Client: My target is mitochondrial methionine--tRNA ligase from Panagrolaimus: MNKAVNLVNAELGKSLGNLLNRCSVPTLNPKQRYPAFDVEVMEHELKATGEKLVRDLNSLNDKVSKCYDDLLFYRGIEHIFDQVRNTNAFFEIHQPWKMKKGADLSTILFLTYETVRVASLLLQPVVPEYADKALSRLGLSKDERTLETAKFGGGPSLQLYGRNLGENQGHIIDKLERDDETAAETESGDLPNEGNKRASG

My starting minibinder has 83 residues: MTEEEKILEKAGIYIYSFYHALAENKNKEILTEEEFIKKFKKIAKKEIKKSKSGGIKFFYKYFADPKNAGKLRRAIKLKLKKQ

Predicted structure:
């Protein structure tokens, strides 16, 4: 079993993809609009679970960028998936499918949507097709996907709440091929050069 | 050269485009591709040696696949160009 393929598929399929699908279903988001954030709900209803989540989300870009700067790319990716896993746990704790529509639900959804958005932005170099699908589902145009917006709230140039979500394309996660025969050929030193060597890079 | 080193060299060529775009966007000094690959291989070997599961090695095998390299180079270039 190819562990790298299993890691990527498990984290994308079970964690990020599932989180996006669950938080965007019409039963939780009937208007199909990016949820609003309510500061009073955060401070009074979600402080025990939500404050840490937002604090971690706001530090994520710096953590990942530091890892990338140090050429520790795998560790940088692990930080992203840790955030996603913690947000899945947050979603399970609050059980939004049992809540009435209102500011409490909307705020839980906003924190969840923000994790999906920030994680997808930071995953663009790793899985660009998946990130494109996820960010498009969240209603983000190509111009709204800069790394400077990979923080809670996105910053002054990005309006999130109230915007229409993008088309629901259903299954947004591609599995990587598992092919021990291809891997064996690769290990024998027959890895295809891209045909464009260092001169093209 | 070991199979691991071949995989890391190919992954390094791909990841250099990501590194270059990121460092350029941050106005940081940019290593040449040759300097980057040498440093990357050294660091990645240390990570693989420390790894209990070997998952890091398989993770970099994903980046060594030319099918992925072309897609990721284009996506990185387009996204960072808008910053």
């Amino acid at each position: 079993m190819n562990k790298a393929v299993n890691l990527v598929n498990a984290e994308l399929g079970k964690s990020l993809g599932n989180l996006l699908n669950r938080c965007s279903v019409p039963t939780l988001n009937p208007k199909q609009r990016y949820p609003a954030f309510d500061v009073e709900v955060m401070e009074h209803e979600l402080k025990a679970t939500g404050e840490k989540l937002v604090r971690d989300l706001n530090s994520l870009n710096d953590k990942v960028s530091k890892c990338y700067d140090d050429l520790l790319f795998y560790r940088g990716i692990e930080h992203i998936f840790d955030q996603v896993r913690n947000t899945n746990a947050f979603f399970e704790i609050h059980q939004p499918w049992k809540m009435k529509k209102g500011a409490d639900l909307s705020t839980i959804l906003f924190l969840t949507y923000e994790t999906v958005r920030v994680a997808s932005l930071l995953l663009q170099p790793v899985v660009p097709e998946y990130a494109d699908k996820a960010l498009s589902r969240l209603g983000l145009s190509k111009d709204e996907r800069t790394l400077e917006t990979a923080k809670f709230g996105g910053g002054p140039s990005l309006q999130l709440y109230g915007r229409n979500l993008g088309e629901n394309q259903g299954h947004i996660i591609d599995k990587l091929e598992r092919d021990d025969e291809t891997a064996a050929e690769t290990e024998s030193g027959d890895l295809p050069n891209e045909g464009n060597k260092r001169a093209s890079g | 050269m070991t199979e691991e080193e071949k995989i890391l060299e190919k992954a390094g060529i791909y990841i250099y485009s990501f590194y270059h775009a990121l460092a350029e966007n941050k106005n940081k000094e940019i290593l040449t591709e040759e300097e980057f690959i040498k440093k990357f291989k050294k660091i990645a070997k240390k990570e693989i040696k420390k790894s209990k599961s070997g998952g890091i090695k398989f993770f970099y095998k994903y980046f060594a696949d030319p099918k992925n390299a072309g897609k990721l180079r284009r996506a990185i270039k387009l996204k960072l160009k808008k910053q």

Where does it sit?

Consultant: All structures and outcomes here are computed predictions, not assay results. The binder's first two helices cover the target's Tyr68, Leu71 and Phe73, with salt bridges to its Asp69. Helix 3 meets target Tyr74 and Ile77, and helix 4 lies along target Gln124, Pro128 and Glu129.

Client: Would swapping the binder's leucine 72 to arginine make the complex more or less stable?

Consultant: More stable, by prediction, so this becomes the working design. Both side chains only graze target Pro125, Val126 and Pro128 from helix 4. The binder shifts position, and these light contacts don't explain the gain.

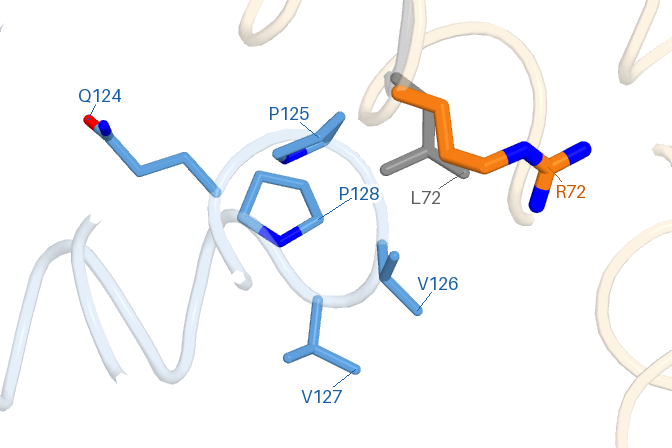
Leucine 72 to arginine, with the old side chain gray, the new one orange, and target residues including Pro125, Val126 and Pro128 blue. Here and below, any dashes link polar atoms that lie close in one sampled model; the text goes by what most predictions agree on, which may be fewer bonds.

Client: Does glutamate 47 to lysine, with isoleucine 56 to alanine, make it stick better?

Consultant: No, predicted binding is far worse. Glu47 in helix 2 rests on target Leu72, and Ile56 in helix 3 on target Tyr74. The mutant cannot be placed reliably, and neither swap can be blamed alone.

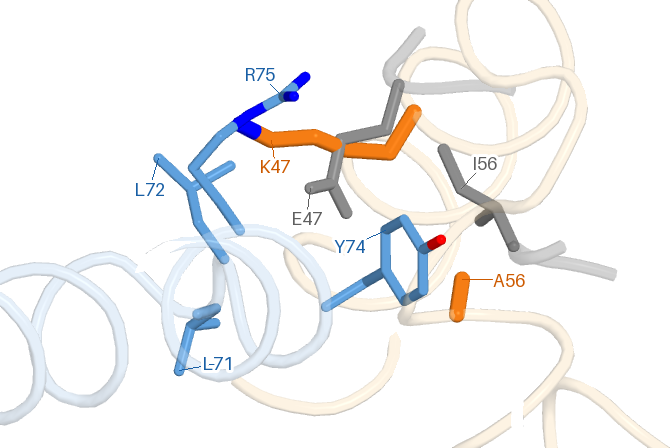
Glutamate 47 to lysine and isoleucine 56 to alanine, overlaid on the earlier pose near target Leu72 and Tyr74.

Client: Is lysine 28 to glycine, with lysine 82 to asparagine, a gain or a loss?

Consultant: A large predicted loss, with no dependable binding position. Of these binder loop residues, Lys28 pairs with target Asp69, while Lys82 has no lasting partner. Losing the salt bridge or loosening the loop may contribute.

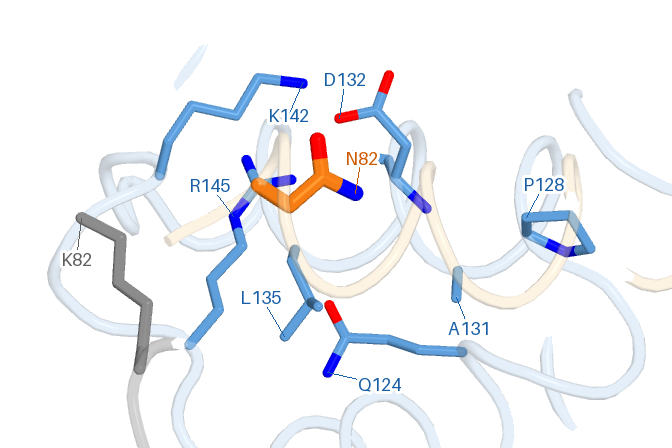
Lysine 82 to asparagine, overlaid on the earlier pose near target Lys142 and Arg145.

Client: How would binding shift with phenylalanine 58 to tryptophan?

Consultant: It is expected to stay about level, so Phe58 remains. This helix 3 ring touches target Asn6, Leu7 and Val8. The larger tryptophan meets target Ala4 and Val8, apparently just trading contacts.

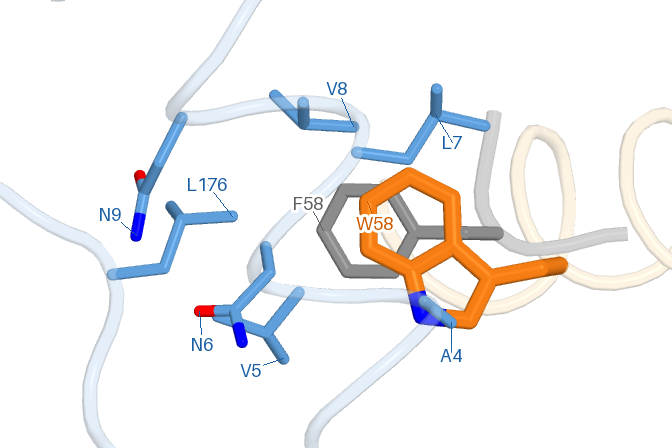
Phenylalanine 58 to tryptophan, beside target Ala4, Asn6, Leu7 and Val8.

Client: Does isoleucine 56 to alanine, with phenylalanine 58 to serine, help or hurt?

Consultant: It helps predicted binding, and both swaps are kept. Ala56 still touches target Tyr74, and Ser58 meets target Ala4 and Leu7. Binder Tyr60 now reaches target Phe73 and Tyr74, hydrogen bonding to the latter's backbone. Smaller side chains may let helix 3 settle closer.

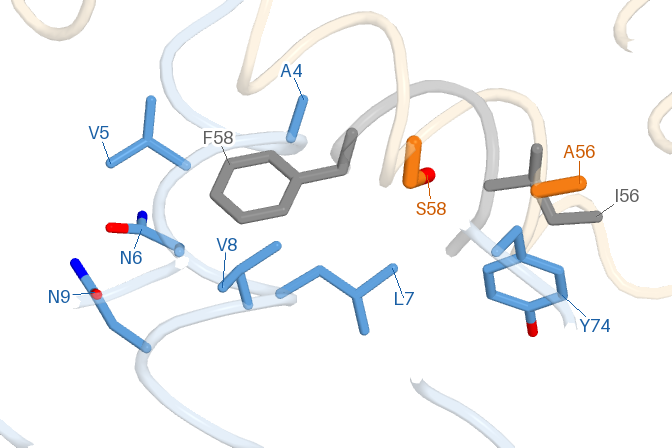
Isoleucine 56 to alanine and phenylalanine 58 to serine, with target Ala4, Leu7 and Tyr74.

Client: Is the complex more or less stable with phenylalanine 59 to leucine and leucine 78 to asparagine?

Consultant: More stable as modelled, and both carry forward. In helix 3, Leu59 keeps target Tyr74 and Ile77 but exchanges Phe73 for Val8. Position 78 in helix 4 has no regular partner either way, so the cause is unclear.

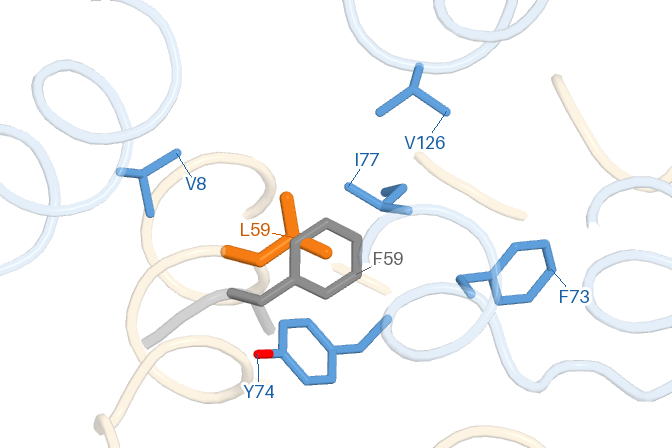
Phenylalanine 59 to leucine, among target Val8, Phe73, Tyr74 and Ile77.

Client: Does glycine 55 to serine, with glutamine 83 to methionine, improve binding?

Consultant: No, computed binding stays roughly where it is, and neither is kept. Ser55 in helix 3 leans on target Tyr74, which glycine only brushes, and the previously unengaged last residue reaches target Gln124 and Leu147. Added contact brings no evident benefit.

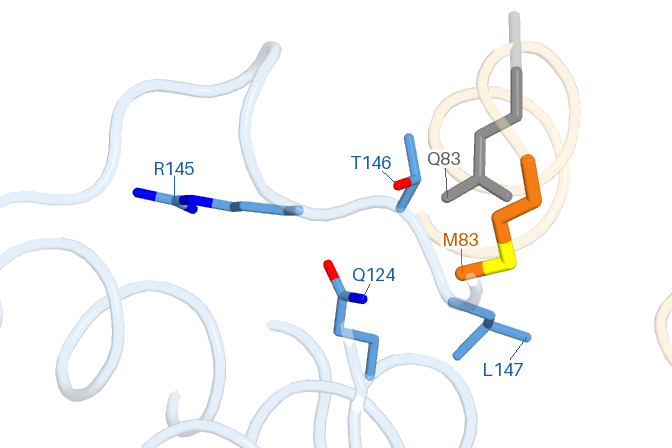
Glutamine 83 to methionine, near target Gln124 and Leu147.

Client: Would isoleucine 30 to proline plus glycine 55 to glutamate be a gain or a loss?

Consultant: Neither, by prediction, so the working design stands. Loop position 30 stays unengaged. Glu55 touches target Leu7 and hydrogen bonds to target Tyr74, but sits near the target's negative Glu78, and binder Lys28 loses its salt bridge. These effects may cancel.

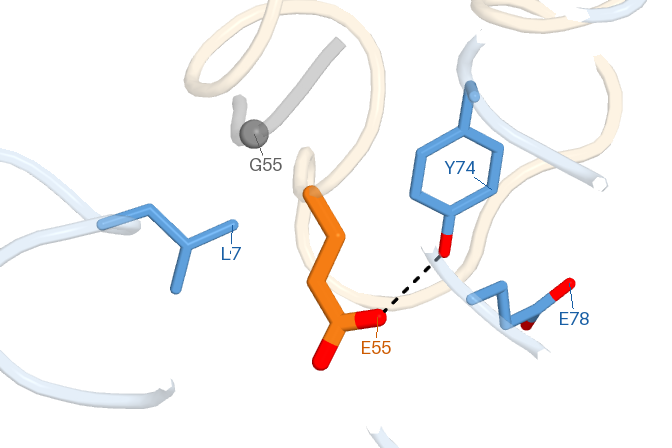
Glycine 55 to glutamate, with target Leu7, Tyr74 and Glu78.

Client: How does binding respond to lysine 79 to leucine?

Consultant: It is predicted to strengthen, and the swap stays. Lys79 in helix 4 holds a positive charge near target Arg145. Leucine nestles against target Pro125, Thr146 and Leu147, and its backbone hydrogen bonds with that of Leu147. Hydrophobic packing probably replaces repulsion.

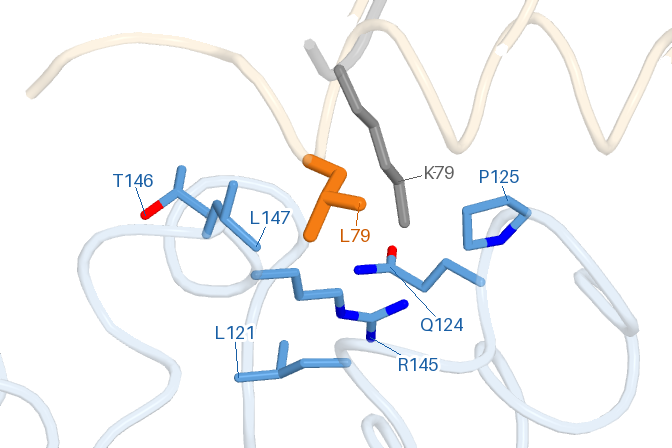
Lysine 79 to leucine, with the old binder overlaid on the new pose beside target Pro125, Arg145 and Leu147.

Client: Do lysine 71 to proline and lysine 81 to proline help or hurt?

Consultant: Together they help in the prediction, and both are adopted. Pro71 in helix 4 stays against target Pro128 and Glu129, giving up the salt bridge to the latter. In the tail, Pro81 firms up a faint contact with target Thr146, and binder Leu80 gains target Leu147. Proline's stiffness may steady these segments.

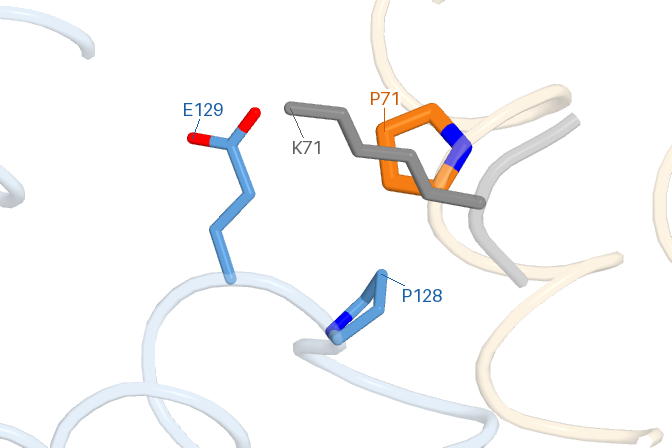
Lysine 71 to proline, beside target Pro128 and Glu129.

Client: Would arginine 72 to leucine, with leucine 79 to tyrosine, leave the complex more or less stable?

Consultant: Less stable, as computed, so both are dropped. In the working design, Arg72 hydrogen bonds to target Pro125's backbone, which a leucine side chain cannot do. Tyr79 adds target Leu121 and Gln124, but the binder also loses Lys28's salt bridge and Tyr60's hydrogen bond.

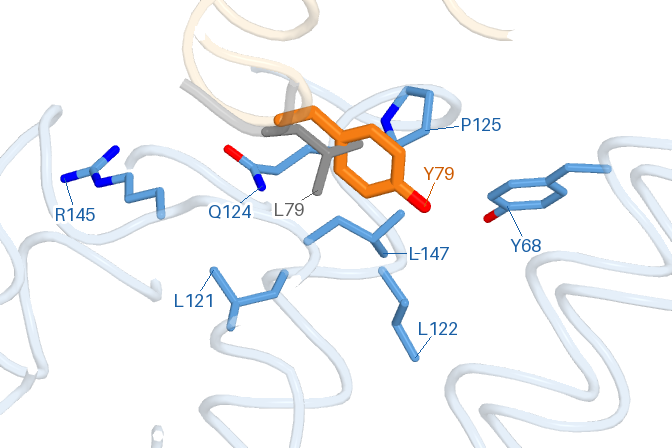
Leucine 79 to tyrosine, among target Leu121, Gln124, Pro125 and Leu147.

Client: Does the binder hold better with lysine 28 to asparagine and arginine 72 to tryptophan?

Consultant: No, predicted binding is much worse, and the mutant has no trustworthy placement. It gives up the charge that pairs with target Asp69 and the arginine that bonds to target Pro125. Either could matter.

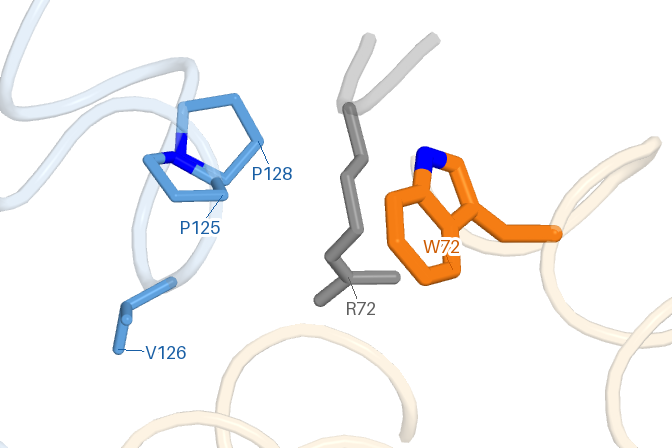
Arginine 72 to tryptophan, overlaid on the earlier pose near target Pro125, Val126 and Pro128.

Client: Is serine 53 to leucine, with proline 81 to threonine, a gain or a loss?

Consultant: A large loss in modelled binding. Both sit in binder loops. Leu53 loses serine's light touch on target Leu7 and Tyr74, Thr81 only skims target Thr146, and the binder moves. Altered loop shapes may be responsible.

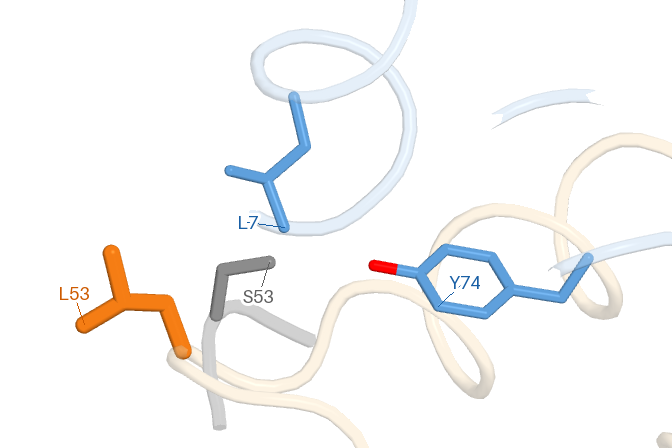
Serine 53 to leucine, near target Leu7 and Tyr74.

Client: How would binding shift with arginine 72 to leucine alone?

Consultant: It is expected to weaken sharply, so arginine stays. Leucine lies against target Val126 and Pro128 but lacks the bond to target Pro125, and binder Leu59 loses target Ile77. This isolates position 72 and suggests that nonpolar contact cannot replace arginine's hydrogen bonding.

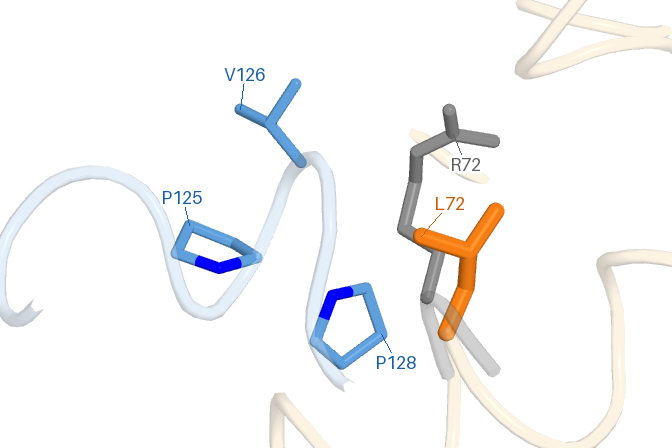
Arginine 72 to leucine, beside target Pro125, Val126 and Pro128.

Client: Does glutamate 4 to leucine, with lysine 39 to arginine, help or hurt?

Consultant: It helps computed binding, and both join the working design. Position 4 in helix 1 has no settled target contact, and position 39 in helix 2 rests on target Leu71 before and after. Elsewhere, binder Ser58 gains a hydrogen bond to target Val8's backbone while binder Tyr60 loses its own. The contacts offer no clear explanation.

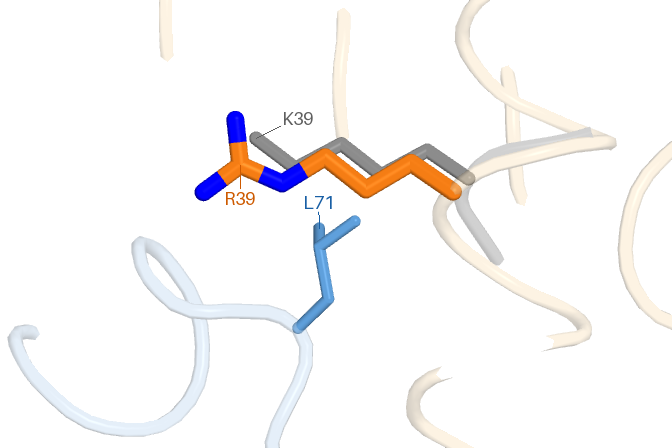
Lysine 39 to arginine, beside target Leu71.

Client: With phenylalanine 18 to arginine and lysine 67 to arginine, is the complex more or less stable?

Consultant: Far less stable, by prediction. Phe18 in helix 1 fits against target Tyr68, Phe73 and Pro125. Arg18 bonds to that proline's backbone but loses both aromatic partners, and the binder shifts, shedding contacts at its Leu22 and Arg39. Position 67 in helix 4 hardly reaches the target either way, so losing the ring is the likelier cause.

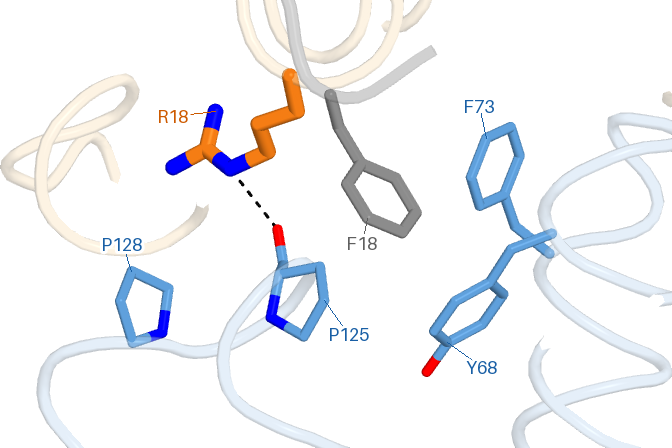
Phenylalanine 18 to arginine, among target Tyr68, Phe73 and Pro125.

Client: Which design comes out best overall?

Consultant: The one carrying Leu4, Arg39, Ala56, Ser58, Leu59, Pro71, Arg72, Asn78, Leu79 and Pro81. Its interface is confidently modelled, and its predicted binding is far better than the starting design's: MTELEKILEKAGIYIYSFYHALAENKNKEILTEEEFIKRFKKIAKKEIKKSKSGGAKSLYKYFADPKNAGPRRRAIKNLLPKQ

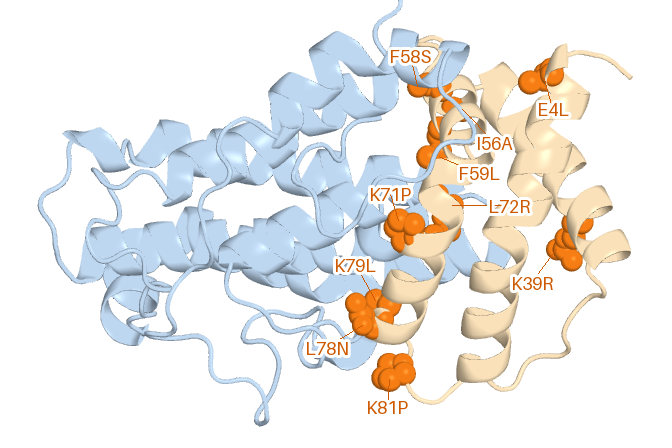
The final complex, with the target pale blue, the binder pale orange, and side chains that differ from the start as orange spheres.

Client: What does this target want from a binder?

Consultant: The predictions favor a hydrophobic center, with binder Ile15, Phe18, Phe40, Leu59, Tyr60 and Phe63 around target Phe73, and binder Phe36 and Ile43 on target Leu71.

Around it, they favor polar side chains that reach the target's backbone. In the final design, binder Arg72 bonds to target Pro125 and Val126, binder Glu47 to target Phe73 through Arg75, and binder Ser58 to target Leu7 and Val8. Binder Lys26 supplies a positive partner for target Asp69.

The clearest preferences, each isolated by a single swap, are arginine at binder position 72 and leucine at 79. Small residues at 56 and 58 and prolines at 71 and 81 are favored as pairs.

The predictions argue against leucine at 72 and lysine at 79, beside target Arg145. Mutants that put charge at 18, reverse it at 47, remove it at 28 or alter loop positions 53 and 81 also fare badly, though each carries two swaps. Extra bulk at 55, 58 or 83 shows no predicted benefit.